Scientist: What are we starting from, and how does it sit on the target?

Colleague: The target is a bacterial transcription regulator containing a diacylglycerol kinase catalytic domain, and the sequence may be one domain of it. The binder is a 63-residue minibinder: two helices joined by an acidic loop. These are the two chains.

Target sequence: MRQSQDQNLRAPGPFFIVMNAGSGDKDADQREGAVRAVLTAGGRSFRLWRVTDIRRLPEVAREAVRLARQQQGTVVAAGGDGTINAVVQEVLPSGCPFGVLPQGTFNYFSRAHGIPVDTKEASALLLNGVLRPVQVGLVNQRPFLVNASLGLYPKLLERREVHKQRFGRHRLVALLSGFATLLAPPPQLVLALDDGGGSDVMHICTLVVDNNPLQLRQVGLPEERALQHGELAAIAVKARGAGQLISALALAALGKLGEAEGVEAFAFKRLTVNPLRPSRRIKVATDGEAKWMEPPLVFQAAPESLLLLVPPFAPMGDGGA

Starting binder sequence: HESESEKKKRRKFLLLIAGALLILAMFFADDDDDGDDDEDREIFEMFMKEFRKVVKEIKEIDN

Co-folded model of the target and the binder:
Amino acid sequence: MRQSQDQNLRAPGPFFIVMNAGSGDKDADQREGAVRAVLTAGGRSFRLWRVTDIRRLPEVAREAVRLARQQQGTVVAAGGDGTINAVVQEVLPSGCPFGVLPQGTFNYFSRAHGIPVDTKEASALLLNGVLRPVQVGLVNQRPFLVNASLGLYPKLLERREVHKQRFGRHRLVALLSGFATLLAPPPQLVLALDDGGGSDVMHICTLVVDNNPLQLRQVGLPEERALQHGELAAIAVKARGAGQLISALALAALGKLGEAEGVEAFAFKRLTVNPLRPSRRIKVATDGEAKWMEPPLVFQAAPESLLLLVPPFAPMGDGGA
Amino acid sequence: HESESEKKKRRKFLLLIAGALLILAMFFADDDDDGDDDEDREIFEMFMKEFRKVVKEIKEIDN
């Protein structure tokens, strides 16, 4: 007989699964079949929505949360980090237990929490995992699980989308467009940053606010420990030229970001970021999805924790990526 | 026999190449599987393959 004082709570009730599936994706059928087979063999009730239009994802997530609250069940997101983020926007305020079936390219959130990417193994984790509270970052009222960024990455996403609209998907033209991005001057932002000790003005090409201990460890920054104490990590890149920025990215990938010139990292509980140019909106990437947001941008850990299904002795990511 | 100055210059060059390959890979990266991006994934993997080769060479210099 299990004792409640062991604090290894299993997923309650039925599973309500929100699955992102691109149109014409034959792998979606195979993944859905594997999920259904595992949960059926495990004797668990479930309902699965296949979302083919991403614009409906919030609506479907709200329905899943409503049913999970009504039936004391568990909400599950099946997709990459962006899909997980979208579902968490509905789950976090509800307090529902949450599970993940990873389907993306990077899966930083899942990897940080030891969630296997194999669909059968991830589905088995829904049956056999334990609930743990997990810190969520906020930018204003928008949750992010991995990171939020200004400058380089949102700009890169914007340039890629403009290219696709103008030139289509021709392989040679796409490669030339990517190469032209390397030659463009890096974005420059003039930001007032205030972490409670007064406002400090910085000229930066990118600001990354990170909530993922695996990502911080992989780039070689010790601020990982601050994430355990309700803090987030800021990484300000003050590179002046494309070469310095390109080298900083390479050093980050080698786990040696501390060697990069023009990089400053610090932990904070609350960071207010305000661009000095009178501006309307600034593009912010949260967990890989860019959106326009209105300054000031306030970054902090959410007061709510996400109740996440993880392996019973989930390791911190070890840099196996 | 390569001098320490030549090692540092070669390392800097390799860092630029690695960073460029990473940016090119990011241009083709897709966060979710949502449609007909198989060509983008192939290009992404091509750049990541070359990136890993360059990273290996940098690590040999650092050891």
């Amino acid at each position: 007989m299990r004792q409640s004082q062991d604090q290894n709570l299993r997923a309650p009730g039925p599973f309500f699964i929100v699955m992102n599936a691109g149109s014409g994706d034959k792998d979606a059928d195979q993944r859905e079949g594997a999920v259904r087979a595992v949960l059926t063999a495990g004797g668990r009730s479930f309902r699965l929505w296949r979302v083919t239009d991403i614009r409906r994802l919030p609506e479907v997530a709200r329905e899943a949360v409503r049913l999970a609250r009504q039936q004391q069940g568990t909400v599950v997101a099946a997709g990459g980090d962006g899909t997980i983020n979208a579902v968490v926007q509905e789950v976090l305020p509800s307090g529902c237990p949450f599970g993940v079936l990873p389907q993306g390219t990077f899966n930083y959130f899942s990897r940080a929490h030891g969630i296997p990417v194999d669909t059968k193994e991830a589905s088995a984790l829904l049956l056999n995992g334990v609930l743990r509270p997990v810190q969520v970052g906020l930018v204003n009222q928008r949750p992010f699980l991995v990171n939020a960024s200004l400058g380089l990455y949102p700009k890169l996403l914007e340039r890629r989308e403009v290219h696709k609209q103008r030139f289509g998907r021709h392989r040679l033209v796409a490669l030339l467009s990517g190469f032209a991005t390397l030659l463009a001057p890096p974005p420059q932002l003039v930001l007032a940053l205030d972490d409670g000790g007064g406002s400090d003005v910085m000229h930066i090409c990118t600001l990354v606010v990170d909530n993922n201990p695996l990502q911080l460890r992989q780039v070689g920054l010790p601020e990982e420990r601050a994430l355990q104490h309700g803090e987030l990590a800021a990484i300000a890149v003050k590179a002046r030229g494309a070469g310095q920025l390109i080298s900083a990215l390479a050093l980050a990938a080698l786990g040696k970001l501390g060697e990069a010139e023009g990089v400053e990292a610090f932990a904070f509980k609350r960071l207010t970021v305000n661009p000095l140019r009178p501006s309307r909106r600034i593009k912010v990437a949260t967990d890989g999805e860019a959106k326009w947001m209105e300054p000031p941008l306030v970054f902090q850990a959410a007061p709510e924790s996400l109740l996440l299904l993880v392996p019973p002795f989930a390791p911190m990511g070890d840099g196996g990526a | 026999h390569e001098s320490e100055s030549e090692k540092k210059k070669r390392r800097k060059f390799l860092l630029l190449i690695a960073g460029a390959l990473l940016i090119l890979a990011m241009f083709f990266a897709d966060d979710d599987d949502d449609g007909d991006d198989d060509e983008d994934r192939e290009i992404f993997e091509m750049f990541m393959k070359e990136f890993r080769k360059v990273v290996k060479e940098i690590k040999e210099i650092d050891n």

In the starting model, binder helix 1 lies along greasy target helices. L15 packs on the target's A250 and L251, L24 on F179 and L182, and F28 on A174 and L175. Near the start of that helix, R11 pairs with the target's E259, though K256 is close by with the same charge. The binder's loop meets target loops around G80 and T105, and D32 hydrogen-bonds to T83. On helix 2, F47 packs on L175, F51 on A253, and D62 pairs with K256. All of this, structures and outcomes alike, is computed; no experiment has tested any of it.

Scientist: Take D33->G + D37->S + E42->K, two loop replacements and one on helix 2. Is this mutant predicted to strengthen or weaken binding to the target?

Colleague: Predicted to strengthen it, so it becomes the running best. D33 lies lightly against the target's D25 and Q103, and G33 keeps light contact there. D37 gives up a salt bridge with the target's R169, and S37 only brushes R171. K42 loses E42's faint touch on R171. Removing a negative charge near D25 may help, but that is an inference, and the three replacements can't be separated.

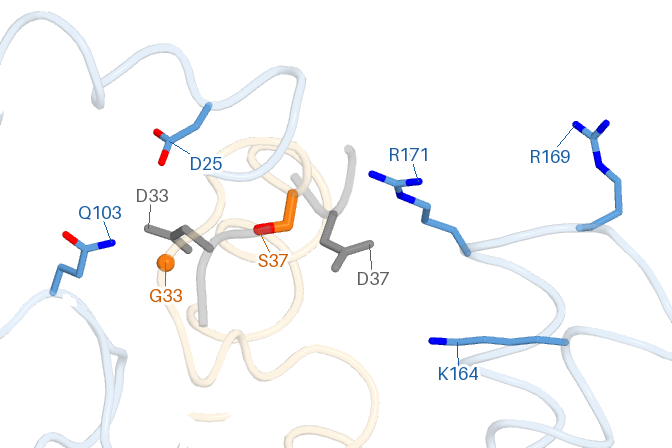
Close-up of D33->G and D37->S near the target's D25, Q103, K164, R169 and R171, with the old side chain in gray, the new one in orange and the target's residues in blue. These views use one predicted model apiece and draw its polar contacts as dashes; only those that persist from model to model count as bonds in the text.

Scientist: Next, L15->R + L22->R, both on helix 1. Is the pair tolerated without loss of affinity?

Colleague: No, predicted affinity is lost, and by a wide margin, so the running best stands. L15 packs on the target's S247, A250 and L251, while L22 lightly touches L249 and A253. The model finds no trustworthy placement for the mutant, so the new contacts can't be read. The likely reason is that charged side chains are poorly suited to such a greasy surface.

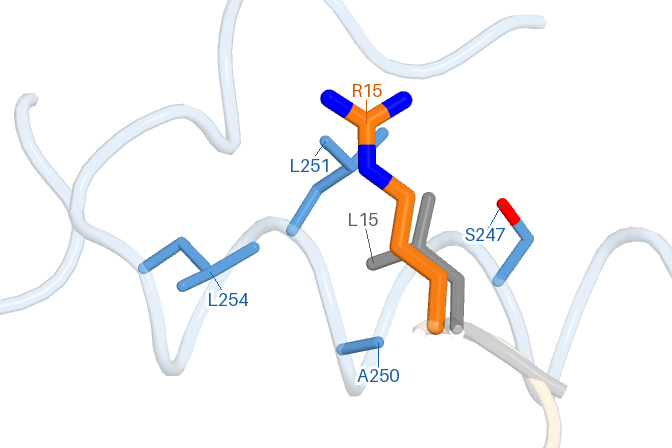
Close-up of L15->R near the target's S247, A250, L251 and L254.

Scientist: I wonder if you could help me understand the effect of D34->T, in the loop, on how well the binder recognises the target.

Colleague: Predicted recognition looks essentially the same, and the replacement isn't carried forward. D34 rests lightly against the target's loop from G22 to D25, whereas T34 packs on N20 and A21. Elsewhere, M26 loses its packing on Y153 and D32 its hydrogen bond to N20. These gains and losses may roughly cancel.

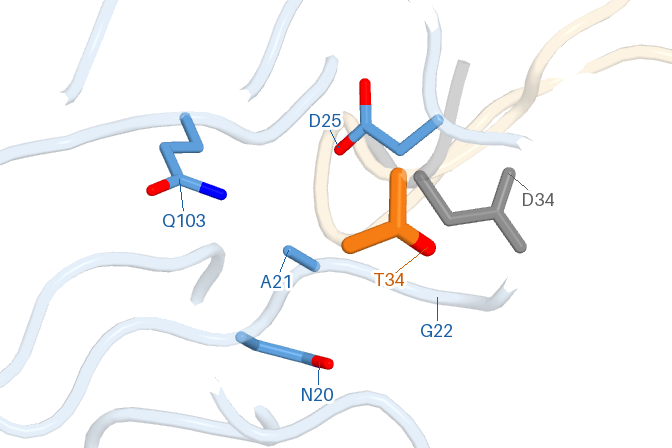
Close-up of D34->T near the target's N20, A21, G22, D25 and Q103.

Scientist: How would binding to the target shift if the binder took on R11->Y, near the start of helix 1?

Colleague: It would likely weaken, and by a lot according to the prediction; R11 stays. R11 makes a salt bridge with the target's E259, despite having K256 nearby. Tyrosine has no positive charge to offer E259, which probably matters here. The mutant's own pose is too uncertain to show what Y11 does instead.

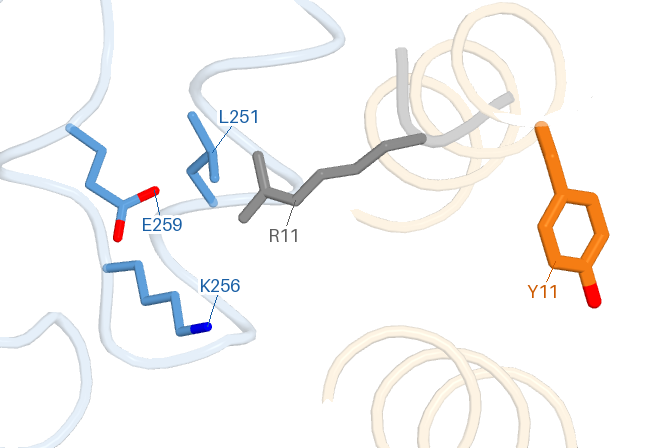
Close-up of R11->Y, laid onto the earlier design's pose, near the target's L251, K256 and E259.

Scientist: In a hypothetical where the running best acquires F27->I + D30->L + D40->E, which direction would binding move? That covers helix 1, the loop and helix 2.

Colleague: Downward, most likely, and the predicted drop is large. The running best is unchanged. F27 packs on the target's R160, S177, G178 and T181, D30 hydrogen-bonds through its backbone to T105, and D40 pairs with R171. No reliable arrangement emerges for the mutant. Losing the broad aromatic ring at 27 may contribute, but nothing here isolates it from the other two.

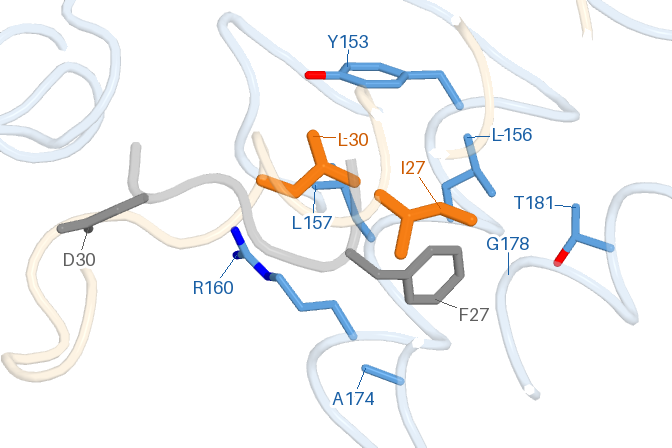
Close-up of F27->I and D30->L near the target's Y153, L156, L157, R160, A174, G178 and T181.

Scientist: Now L22->A on helix 1, with E39->L + F47->I on helix 2. Is that mutant predicted to strengthen or weaken binding?

Colleague: Predicted to weaken it, severely, so all three are dropped. L22 is only a light contact with the target's L249 and A253. E39 forms a salt bridge with R171, and F47 packs on L175. The modelled position of the mutant can't be trusted, so its contacts stay unknown. Leucine can't replace E39's charge opposite R171, which is one plausible cost, though the blame can't be divided.

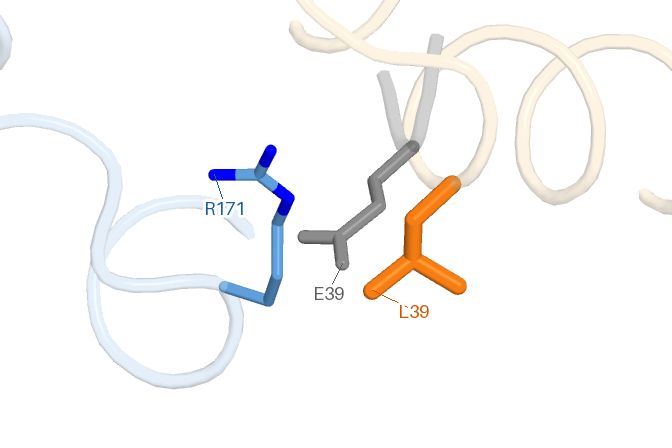
Close-up of E39->L near the target's R171.

Scientist: Is R11->D + I23->E + L24->I, all on helix 1, tolerated without loss of affinity?

Colleague: No, a large loss of affinity is predicted, and the running best remains in place. R11 pairs with the target's E259. I23 packs on T181, L182 and L249, and L24 on G178, F179 and L182. The model gives no dependable pose for the replacements. An acidic side chain at 23 would face a largely greasy patch, a likely problem, but the other two changes may matter as well.

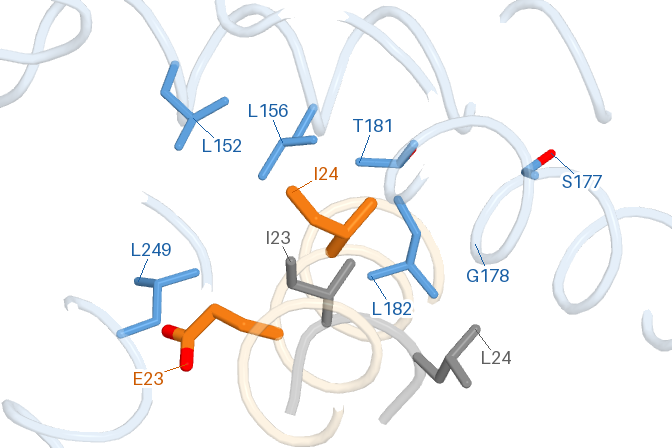
Close-up of I23->E and L24->I, laid onto the earlier design's pose, near the target's L152, L156, S177, G178, T181, L182 and L249.

Scientist: Back to position 15, alone this time. What does L15->A do to how well the binder recognises the target?

Colleague: Predicted recognition suffers badly, so L15 is kept. Leucine packs on the target's S247, A250 and L251. Alanine is also nonpolar but much smaller, so it probably fills too little of that surface. The mutant's pose is too uncertain to check this directly.

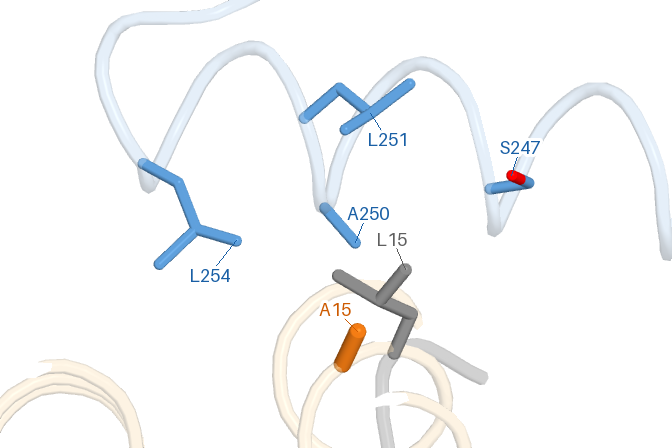
Close-up of L15->A near the target's S247, A250, L251 and L254.

Scientist: How would binding shift if the binder took on F28->Q, near the end of helix 1?

Colleague: It would likely weaken, a clear predicted loss, and F28 stays. F28 packs on the target's R171, A174 and L175, while Q28 only grazes A174 and L175. In the loop, D32 also loses hydrogen bonds to N20 and to the backbone of G80. A polar side chain is probably a poorer match than an aromatic ring for this mostly greasy spot.

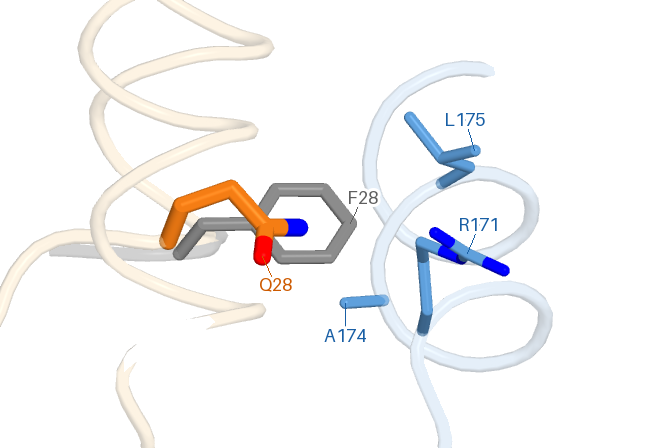
Close-up of F28->Q near the target's R171, A174 and L175.

Scientist: Suppose the running best acquires D62->T, near the end of helix 2. Which direction would binding move?

Colleague: Downward, most likely, so the prediction favours keeping D62. D62 forms a salt bridge with the target's K256; uncharged T62 has no lasting contact, which probably explains part of the loss. D32 also loses hydrogen bonds to N20, G80 and T83, and the contacts don't show why a change at 62 would do that.

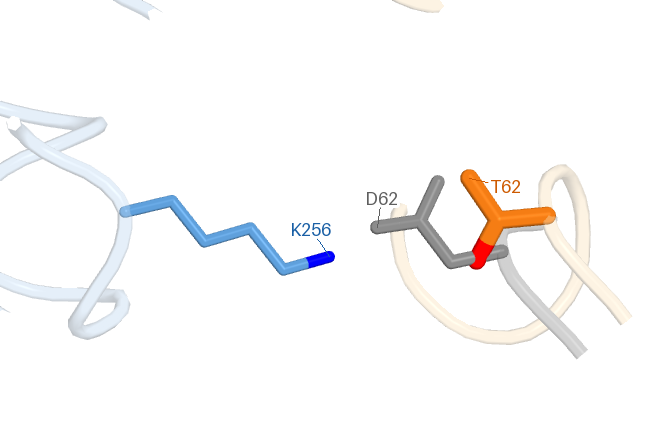
Close-up of D62->T near the target's K256.

Scientist: Is M26->W, on helix 1, predicted to strengthen or weaken binding to the target?

Colleague: Predicted to strengthen it, and this mutant is the new running best. M26 packs on the target's Y153 and L156. W26 keeps both and adds F106, L157 and R160, while the backbone hydrogen bond to R160 remains. The larger aromatic side chain probably covers more of this mixed greasy and aromatic surface. There are small costs nearby, such as A20 losing L182.

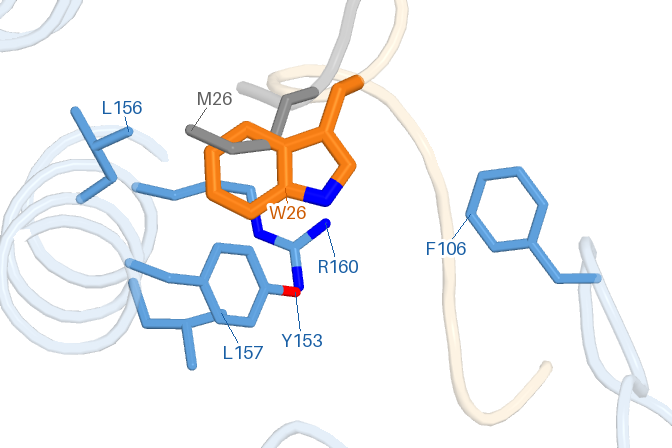
Close-up of M26->W near the target's F106, Y153, L156, L157 and R160.

Scientist: Is L15->Y + F51->E tolerated without loss of affinity? One is on helix 1, the other on helix 2.

Colleague: No, predicted affinity drops sharply, and neither is carried forward. Y15 still packs on the target's A250 and L251 and even adds L254. F51 packs on A253, whereas E51 hardly meets it. R11 also loses its salt bridge with E259. A charged side chain in place of F51 is a plausible weak point, but the pair was only seen together.

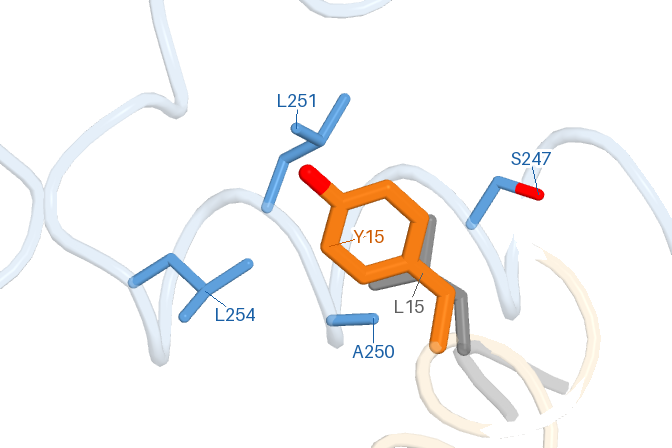
Close-up of L15->Y near the target's S247, A250, L251 and L254.

Scientist: I'd like to understand the effect of A20->S + D32->E, on helix 1 and in the loop, on recognition of the target.

Colleague: Predicted recognition improves, and both replacements join the running best. S20 packs on the target's F179 just as A20 does. E32 keeps the side-chain hydrogen bonds to T83 and to the backbone of G80, G82 and T83, and adds packing on those three residues. Its longer side chain may account for that extra reach. The contacts point towards position 32, but no mutant tests it alone.

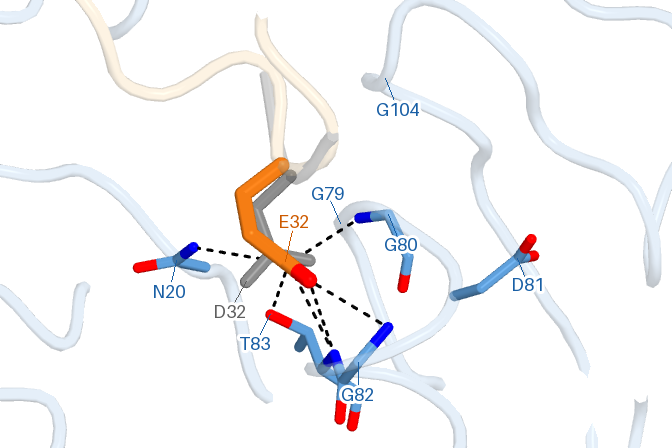
Close-up of D32->E near the target's N20, G79, G80, D81, G82, T83 and G104.

Scientist: How would binding shift with R11->K + F51->Q, one on each helix?

Colleague: It would likely weaken, a plain predicted loss, so R11 and F51 stay. K11 keeps the positive charge, yet has no lasting contact with the target's E259. Q51 only skims A253, where F51 packs. Putting a polar side chain at 51 may be part of the cost, but the two effects can't be split.

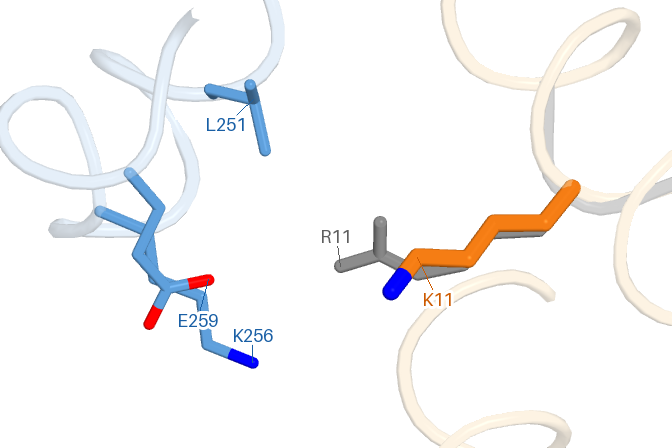
Close-up of R11->K near the target's L251, K256 and E259.

Scientist: If the running best acquires I23->L, on helix 1, which direction would binding move?

Colleague: Upward, most likely, and L23 is carried forward. The contacts explain this only partly. I23 packs on the target's F179, L182 and L249, but L23 packs on F179 alone. Its neighbours gain: L24 reaches L176, while F28 and F47 both reach L172. Leucine's different shape may let the surrounding side chains settle better, but that is a tentative reading.

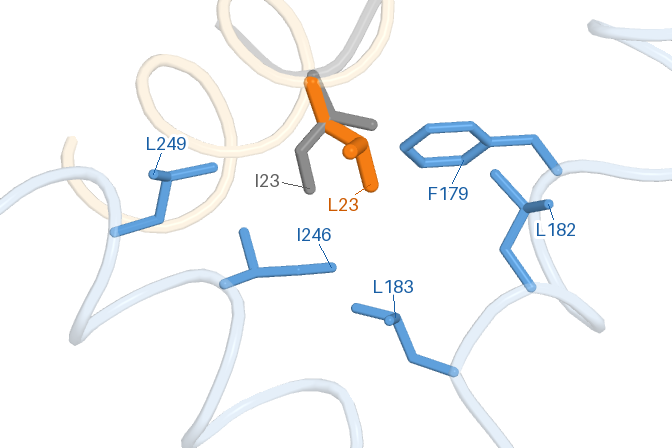
Close-up of I23->L near the target's F179, L182, L183, I246 and L249.

Scientist: And D31->A + E32->N + D34->A, all in the loop: stronger or weaker?

Colleague: Predicted to weaken binding, so the loop keeps D31, E32 and D34. A31 still packs on the target's F106 but loses the salt bridge with R160. N32 gives up E32's hydrogen bonds and packing around G80 to T83, and A34 loses its packing on N20, A21 and G22. Shorter side chains with no charge probably hold this region less well, though no single replacement can be blamed.

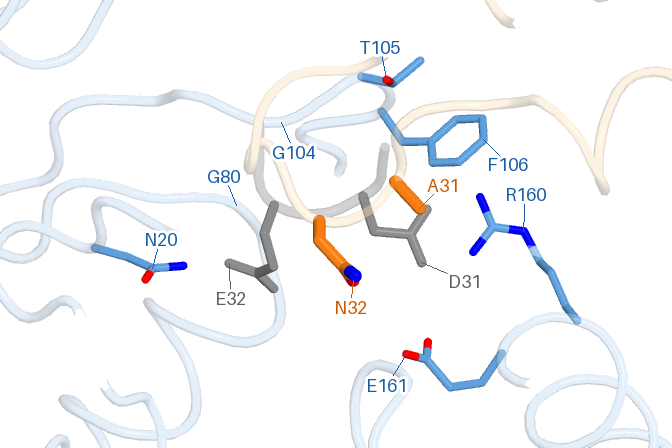
Close-up of E32->N and D31->A near the target's N20, G80, G104, T105, F106, R160 and E161.

Scientist: So which design ends up best?

Colleague: The one carrying D33->G, D37->S, E42->K, M26->W, A20->S, D32->E and I23->L. It is predicted to bind far better than the starting design, with a confidently modelled interface.

Final binder sequence: HESESEKKKRRKFLLLIAGSLLLLAWFFADDEGDGDSDEDRKIFEMFMKEFRKVVKEIKEIDN

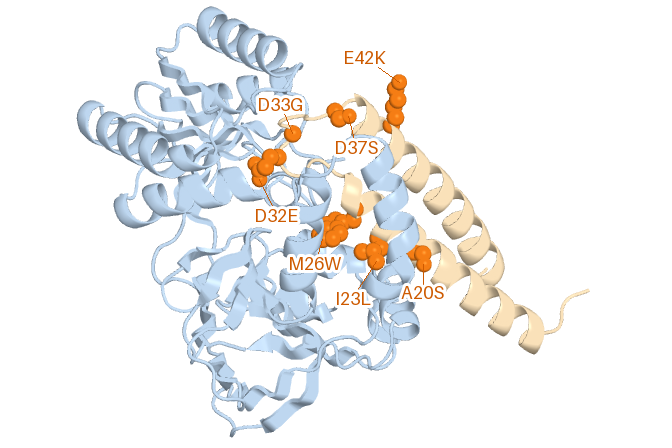
The whole final complex, with the target in pale blue, the binder in pale orange and the side chains that differ from the start as orange spheres.

Scientist: What does this target want from a binder, then?

Colleague: The predictions favor a greasy helix 1 with the right sizes in the right places. Position 15 wants leucine: alanine alone does badly, and arginine and tyrosine each appear in much weaker mutants, though alongside other changes. Position 26 favors a large aromatic, tryptophan over methionine, and 28 favors phenylalanine over glutamine. Position 23 suits leucine better than isoleucine, and glutamate there belongs to a failing trio.

Charges matter at the edges. R11 facing the target's E259 looks important, since tyrosine alone is costly; even lysine sits in a weaker mutant, but with a change at 51. D62 is worth keeping opposite K256. In the loop, glutamate at 32 looks well suited to the G80 to T83 stretch, although it arrived with S20. Position 34 is more forgiving, as threonine does about as well as aspartate.

On helix 2, an aromatic at 51 seems the safer choice, since both polar versions come in weaker pairs. What to avoid is charge or undersized side chains on the greasy face, and stripping the acidic loop of its contacts. Not every acid is needed, though: the mutant that drops D33, D37 and E42 together is predicted to bind better.